# Nanobody mutations against a lamiid SKP1 component POZ domain-containing protein

Target sequence: MIILRSFDRETFEVDEAVALESQTIKHMIEDDYDNTVIPLPNITSKILVKVIEYCKNHLEVPKAEDKTAKKD

Starting nanobody, numbered sequentially like the target: QVQLVESGGGLVQAGGSLRLSCAASGFTISTVAVWWYRQAPGKEREWVAAINKGGSRTWYADSVKGRFTISRDNAKNTVYLQMNSLKPEDTAVYYCNVDRLLPGRPVEEYWGQGTQVTVSA

Structure prediction before any mutation:
């Protein structure tokens, strides 16, 4: 589980696989991952919710349709 | 006991500089990202700057970009906010803030008491 924080002080707990669908979040995890809250100071919680939904949909949405979408 | 203490505030003329300190006790500041916020009277608290755990990334609100610099001194268990070219609109109480994550525990949010910065025209 990965914990993300927006500048408006909301935290979001997400599965690592979901978080890694975002290149921006992936780079943050690579820099600082070690049981820490990962800062995303350039993003509001409202937008971060939508980013997380997008990442979840790329894990849960049909894999038979796009054999390469799993990574991005 | 986990504690954050800000210091370095004061009265300064416009165009001047101050360096704020956020000293941690009861935990190691190099284990967390650190955020600076400020709050002027009658206004909502606003984000100012952040530094990640490792210090490899820094972020600034547009209103302070190019004038403020956040940095870490892990040997002193302290984070700094260097404030240059200060303007009257920078007048506020400045707070440092961290989130701690320990295994098996919910995220724990900590704030310092704040340090007053007053910039006279």
């Amino acid at each position: 589980m990965i914990i993300l924080r927006s500048f408006d002080r909301e935290t979001f707990e997400v599965d690592e696989a979901v978080a890694l669908e975002s290149q921006t979040i992936k780079h943050m995890i690579e820099d600082d991952y070690d049981n820490t809250v990962i800062p995303l100071p350039n993003i509001t919680s409202k937008i971060l919710v939508k980013v997380i939904e997008y990442c979840k949909n790329h894990l849960e949405v049909p894999k038979a349709e796009d054999k390469t979408a799993k990574k991005d | 006991q986990v504690q954050l203490v800000e210091s370095g505030g004061g009265l300064v003329q416009a165009g001047g500089s101050l360096r704020l300190s956020c000293a941690a006790s009861g935990f190691t500041i190099s284990t967390v990202a650190v955020w600076w916020y400020r709050q002027a009277p009658g206004k909502e608290r606003e984000w100012v700057a952040a530094i990640n755990k490792g210090g490899s990334r820094t972020w600034y609100a547009d209103s302070v970009k190019g004038r403020f610099t956040i940095s870490r001194d892990n040997a002193k268990n302290t984070v700094y906010l260097q404030m240059n070219s200060l303007k009257p609109e920078d007048t506020a109480v400045y707070y440092c803030n961290v989130d701690r994550l320990l295994p098996g525990r919910p995220v724990e949010e900590y704030w310092g008491q704040g340090t007053q910065v007053t910039v006279s025209a």

All structures and binding effects described here were predicted by computation, not measured.

## Val107 to Ile

Binder Val107, in CDR3, rested on target Ile3 and Val37. The mutant's predicted grip neither tightened nor loosened, so the starting design remained the reference. Isoleucine reached target Thr11 but left Val37, apparently an even trade.

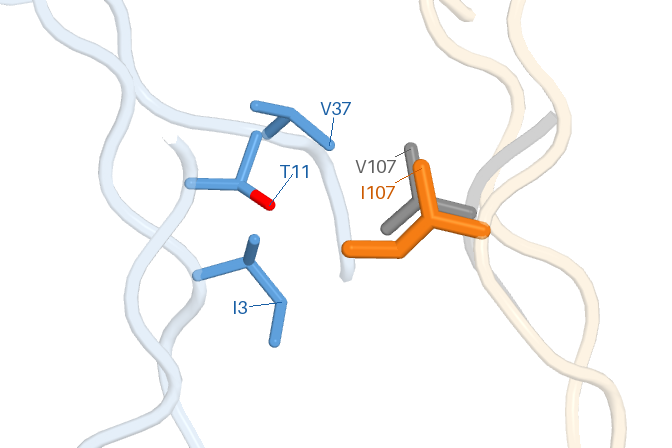
Val107 to Ile near target Ile3, Thr11 and Val37, with the old side chain gray, the new one orange and target residues blue. The close-ups each come from a single predicted structure, whose polar contacts are dashed; the text counts only contacts that most of the models share.

## Lys53 to Pro and Ser56 to Asn

In CDR2, Lys53 lay against target Asp32 and Thr36 and hydrogen-bonded to Asp32 and Asp34, while Ser56 grazed Asp31. Predicted binding persisted essentially unchanged, and the reference stayed. Proline kept the packing without the hydrogen bonds, suggesting they were dispensable; asparagine still only grazed Asp31.

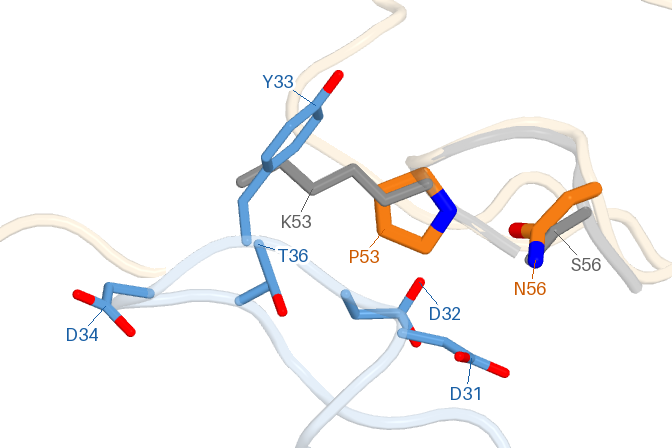
Lys53 to Pro and Ser56 to Asn near target Asp31, Asp32 and Thr36.

## Arg57 to Tyr and Val98 to Arg

CDR2 Arg57 touched target Met28 and formed a salt bridge with Asp31; CDR3 Val98 brushed Arg5. The pair was expected to leave the complex about as stable, and was not kept. Tyrosine exchanged the salt bridge for packing on target His27, while Arg98 found no steady partner.

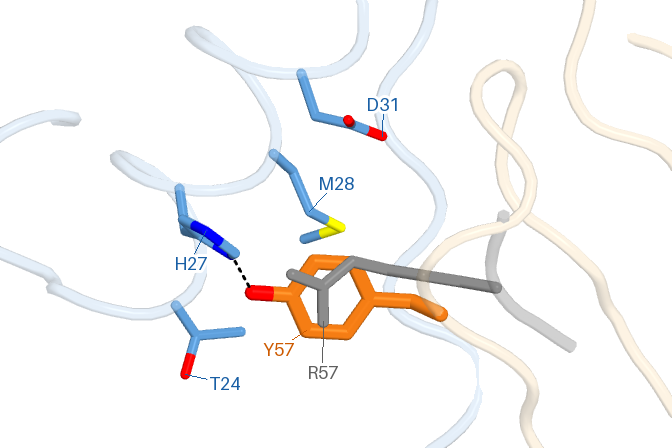
Arg57 to Tyr near target His27, Met28 and Asp31.

## Asp99 to Leu

CDR3 Asp99 lay against target Arg5 and Val37, forming a salt bridge with the arginine. The modelled grip tightened, and this mutant became the reference. Leucine kept both packing contacts, while binder Glu109 took over the salt bridge. A nonpolar side chain probably suited Val37 and the arginine's hydrocarbon stem better.

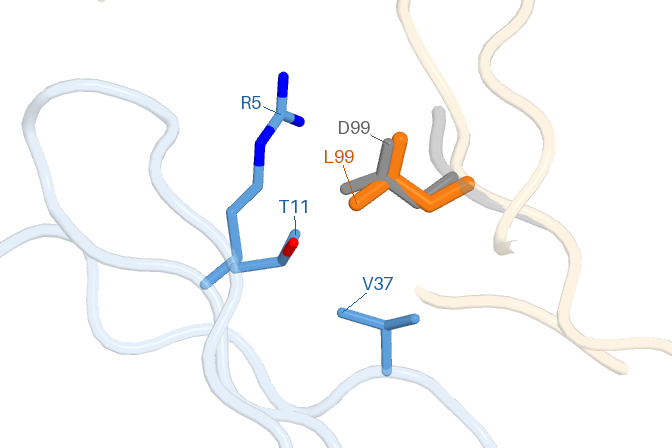
Asp99 to Leu near target Arg5 and Val37.

## Arg57 to Tyr and Asn97 to Glu

Arg57 contacted target Met28 and Asp31, and CDR3 Asn97 hydrogen-bonded to Arg5. Predicted binding improved, and both mutations entered the reference. Tyrosine lay against target His27 and Met28, while glutamate formed salt bridges with Arg5 and Arg9, although binder Glu109 lost its own. Pairing with both arginines plausibly helped, but neither mutation was tested alone.

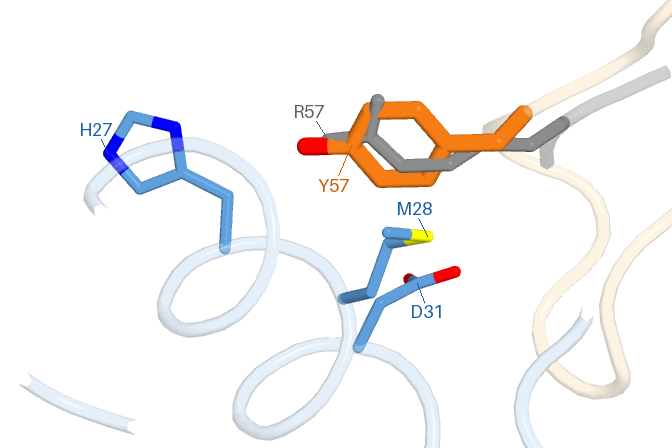
Arg57 to Tyr near target His27, Met28 and Asp31.

## Ala33 to Phe and Lys53 to Leu

CDR1 Ala33 sat against target Pro39, while Lys53 contacted Asp32, Asp34 and Thr36. These mutations were expected to weaken the complex greatly and were discarded. No reliable binding arrangement emerged. Since position 53 had tolerated proline, crowding by phenylalanine seemed the likelier cause.

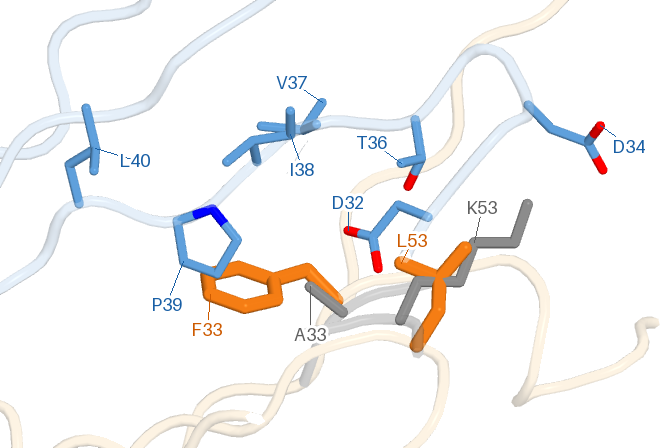
Ala33 to Phe and Lys53 to Leu, laid onto the reference pose near target Asp32, Thr36 and Pro39.

## Tyr57 to Val and Leu101 to Glu

Tyr57 covered target His27 and Met28, and CDR3 Leu101 touched Ile3, Asn35 and Thr36. The computed grip loosened sharply, so the reference stood. Valine scarcely reached Met28; glutamate kept Ile3 and hydrogen-bonded to the Thr36 backbone but lost Asn35. Reduced packing at either site could explain the decline.

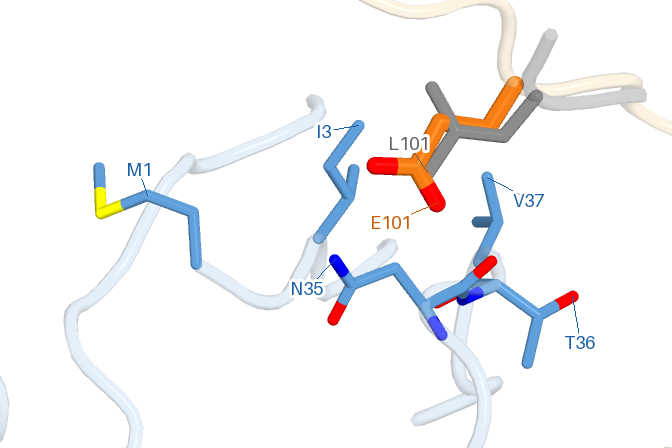
Leu101 to Glu near target Ile3, Asn35 and Thr36.

## Ala33 to Tyr and Leu101 to His

Ala33 met target Pro39, and Leu101 met Ile3, Asn35 and Thr36. Predicted binding deteriorated severely, and neither mutation was kept. The mutant could not be placed with confidence. A bulky ring at 33 was again suspect, though the more polar histidine may have contributed.

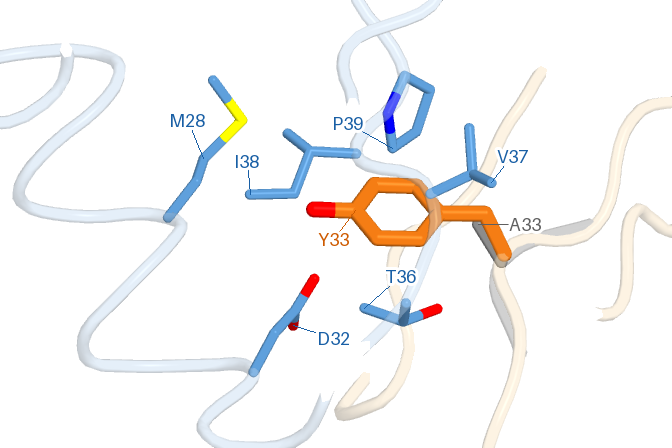
Ala33 to Tyr, laid onto the reference pose near target Val37 and Pro39.

## Ser56 to His and Val107 to Ile

Ser56 now hydrogen-bonded to target Asp31, and Val107 touched Val37. The pair was expected to strengthen the complex and joined the reference. Histidine kept the hydrogen bonds and added packing against Asp31, as did neighboring Tyr57; isoleucine shifted to target Ile3 and Thr11. Isoleucine alone had been neutral, which pointed toward histidine, although that test used a different background.

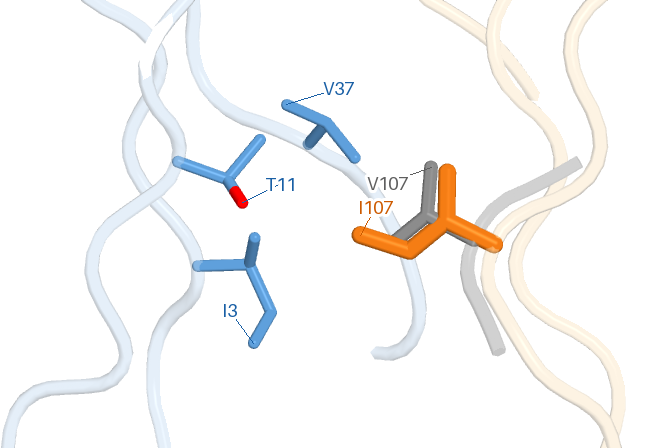
Val107 to Ile near target Ile3, Thr11 and Val37.

## Tyr57 to Arg and Leu101 to Phe

Tyr57 lay along target His27, Met28 and Asp31, while Leu101 spanned Ile3 and Asn35 through Val37. The predicted grip loosened, leaving the reference in place. In a shifted pose, arginine bonded to target Glu30 and the Met28 backbone, and phenylalanine touched only Ile3. The new salt bridge apparently could not repay the lost packing.

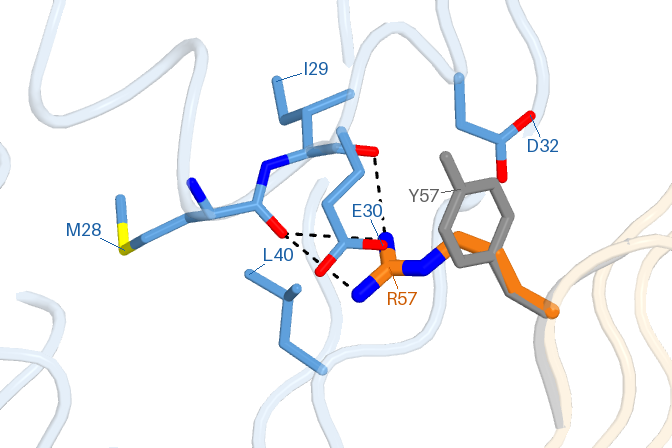
Tyr57 to Arg near target Met28 and Glu30, with the old binder laid onto the new pose.

## Ile51 to Trp and Ile107 to Trp

CDR2 Ile51 only skimmed target Pro39, while Ile107 rested on Ile3 and Thr11. Modelled binding deteriorated, and the mutant was dropped. Both tryptophans kept the same partners as before, so the contacts did not explain the decline.

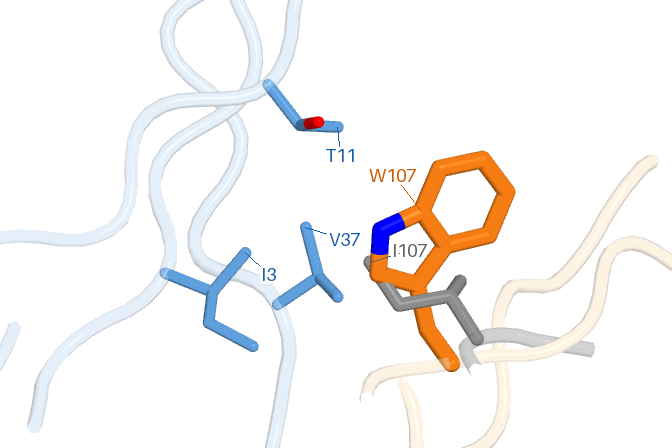
Ile107 to Trp near target Ile3 and Thr11.

## Tyr57 to Arg and Leu101 to Glu

Tyr57 leaned on the target helix at His27, Met28 and Asp31; Leu101 covered Ile3 and the Asn35 to Val37 loop. The pair was expected to weaken the complex markedly and was set aside. No dependable pose was found, perhaps because two packing residues became charged at once.

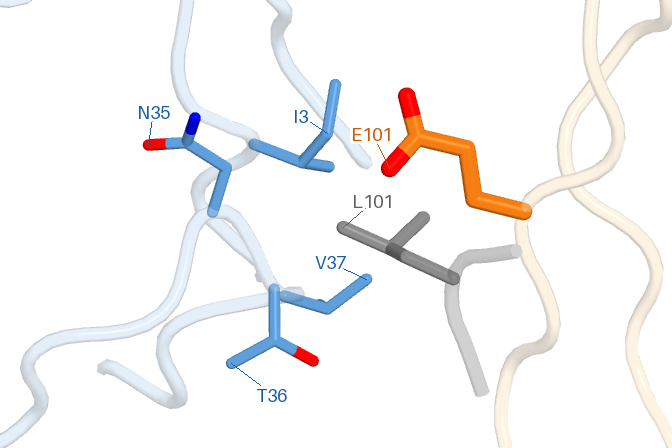
Leu101 to Glu near target Ile3, Asn35, Thr36 and Val37.

## Ala33 to Leu and Asn52 to Arg

Ala33 and CDR2 Asn52 both touched target Pro39, and Asn52 also hydrogen-bonded to Asp31 and Asp32. The computed grip loosened drastically, so the reference stayed. The model settled on no trustworthy arrangement. Although arginine complements aspartate in charge, either larger side chain may have overfilled this space.

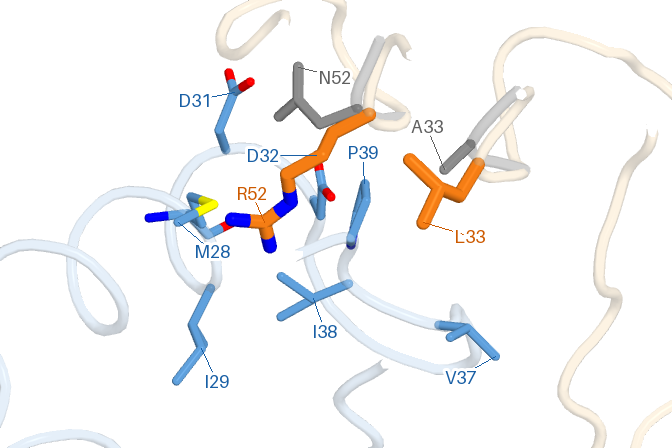
Ala33 to Leu and Asn52 to Arg, laid onto the reference pose near target Asp31, Asp32 and Pro39.

## Val32 to Tyr and Tyr57 to Arg

CDR1 Val32 grazed target Thr36, while Tyr57 contacted His27, Met28 and Asp31. Predicted binding deteriorated sharply, and both mutations were discarded. Tyr32 merely brushed target Asn35 and Thr36. Arginine regained its Asp31 salt bridge but lost His27, and binder Asn52 released Asp31 and Pro39, hinting that Tyr57 had helped seat CDR2.

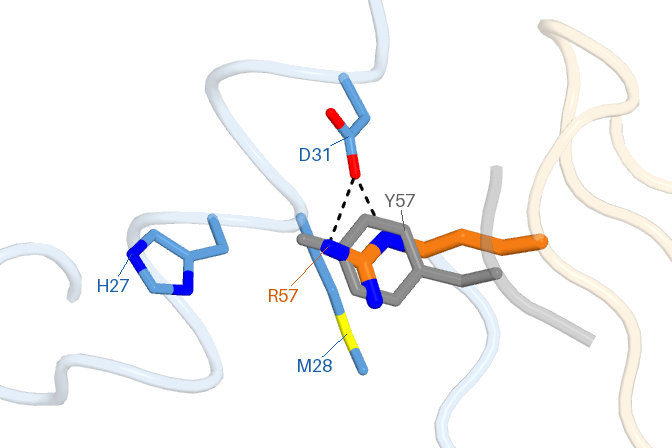
Tyr57 to Arg near target His27, Met28 and Asp31.

## Glu97 to Asn and Ile107 to Pro

Glu97 bridged target Arg5 and Arg9, and Ile107 sat on Ile3 and Thr11. These mutations were expected to weaken the complex greatly, so the reference stood. Asparagine made only a hydrogen bond to Arg5, framework Tyr37 lost its bonds to both arginines, and proline hardly reached Ile3. Lost charge pairing and lost packing were both plausible causes.

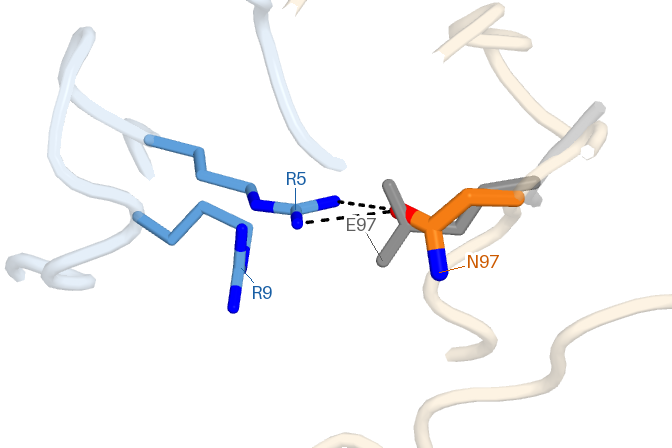
Glu97 to Asn near target Arg5 and Arg9.

## Lys53 to Arg and Gly54 to Glu

Lys53 contacted target Asp32, Asp34 and Thr36, and the Gly54 backbone hydrogen-bonded to Asp32. The predicted grip barely changed, and the reference stayed. Both positions kept their backbone bonds to Asp32, though arginine lost Asp34. Glutamate added packing against target Asp31, perhaps offset by repulsion from Asp32.

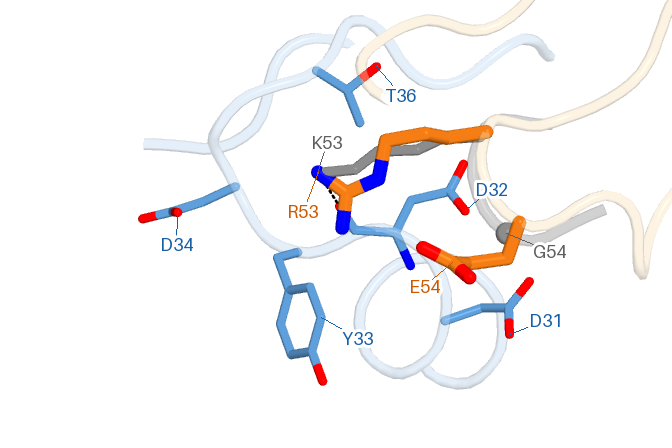
Lys53 to Arg and Gly54 to Glu near target Asp31, Asp32 and Thr36.

## Glu97 to Asp and Leu99 to Val

Glu97 paired with target Arg5 and Arg9, while Leu99 lay against Arg5 and Val37. Modelled binding deteriorated severely, and the mutant was not kept. Its placement was too uncertain to assign contacts. Each mutation preserved the chemistry but shortened the side chain, suggesting that reach mattered at one or both positions.

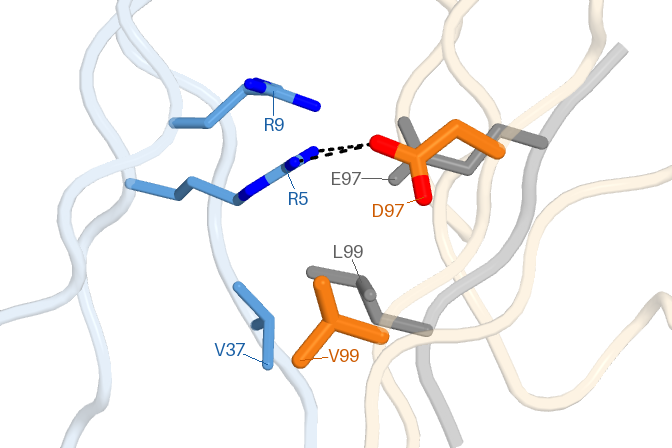
Glu97 to Asp and Leu99 to Val near target Arg5, Arg9 and Val37.

## Ala33 to Thr

Ala33 nestled against target Pro39. This mutation was expected to weaken the complex greatly, and the reference stood. Threonine kept Pro39 and hydrogen-bonded to the target's Val37 backbone, but binder Asn52 lost Pro39 and Trp59 lost Asn42. Even modest extra bulk apparently disturbed the fit, consistent with the larger residues tried here.

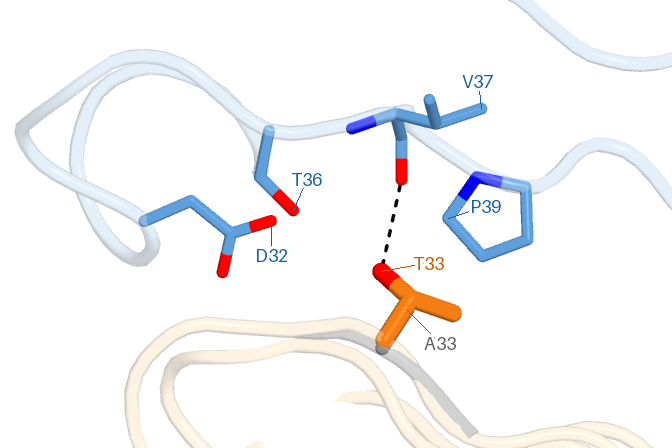
Ala33 to Thr near target Val37 and Pro39.

## The best design and what the target wants

The best design carried Ser56 to His, Arg57 to Tyr, Asn97 to Glu, Asp99 to Leu and Val107 to Ile. Its predicted binding was far better than the starting nanobody's, with moderate confidence in the modelled interface.

Final sequence: QVQLVESGGGLVQAGGSLRLSCAASGFTISTVAVWWYRQAPGKEREWVAAINKGGHYTWYADSVKGRFTISRDNAKNTVYLQMNSLKPEDTAVYYCEVLRLLPGRPIEEYWGQGTQVTVSA

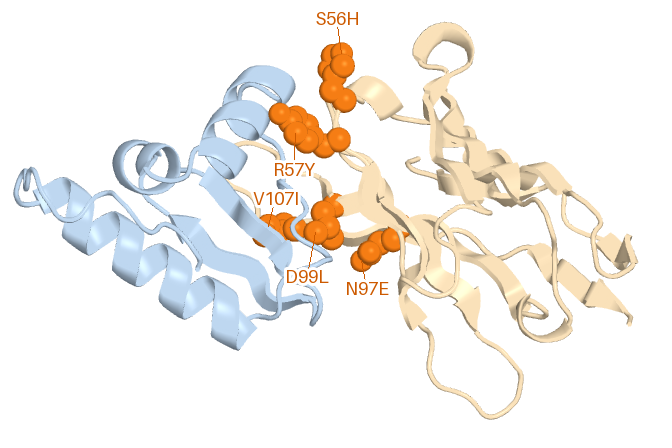
The whole final complex, with the target pale blue, the binder pale orange and side chains that differ from the start as orange spheres.

Facing target Arg5 and Arg9, the predictions favored glutamate at binder position 97, supported by Tyr37. Around target Ile3, Thr11 and Val37, they favored medium-sized aliphatic side chains: Leu99, Leu101 and Ile107. Along the target's His27 to Asp32 helix, they favored rings at His56 and Tyr57, with Asn52 supplying hydrogen bonds. Binder Trp35, Trp47 and Trp59 covered the target loop around Pro39 and Pro41 but were never varied, while positions 53 and 54 tolerated change.

The clearest predicted hazard was anything larger than alanine at binder position 33, opposite target Pro39. Paired mutations also argued, less decisively, against shortening Glu97 or Leu99, replacing Tyr57 or Leu101, enlarging Asn52, or placing tryptophan or proline at 107.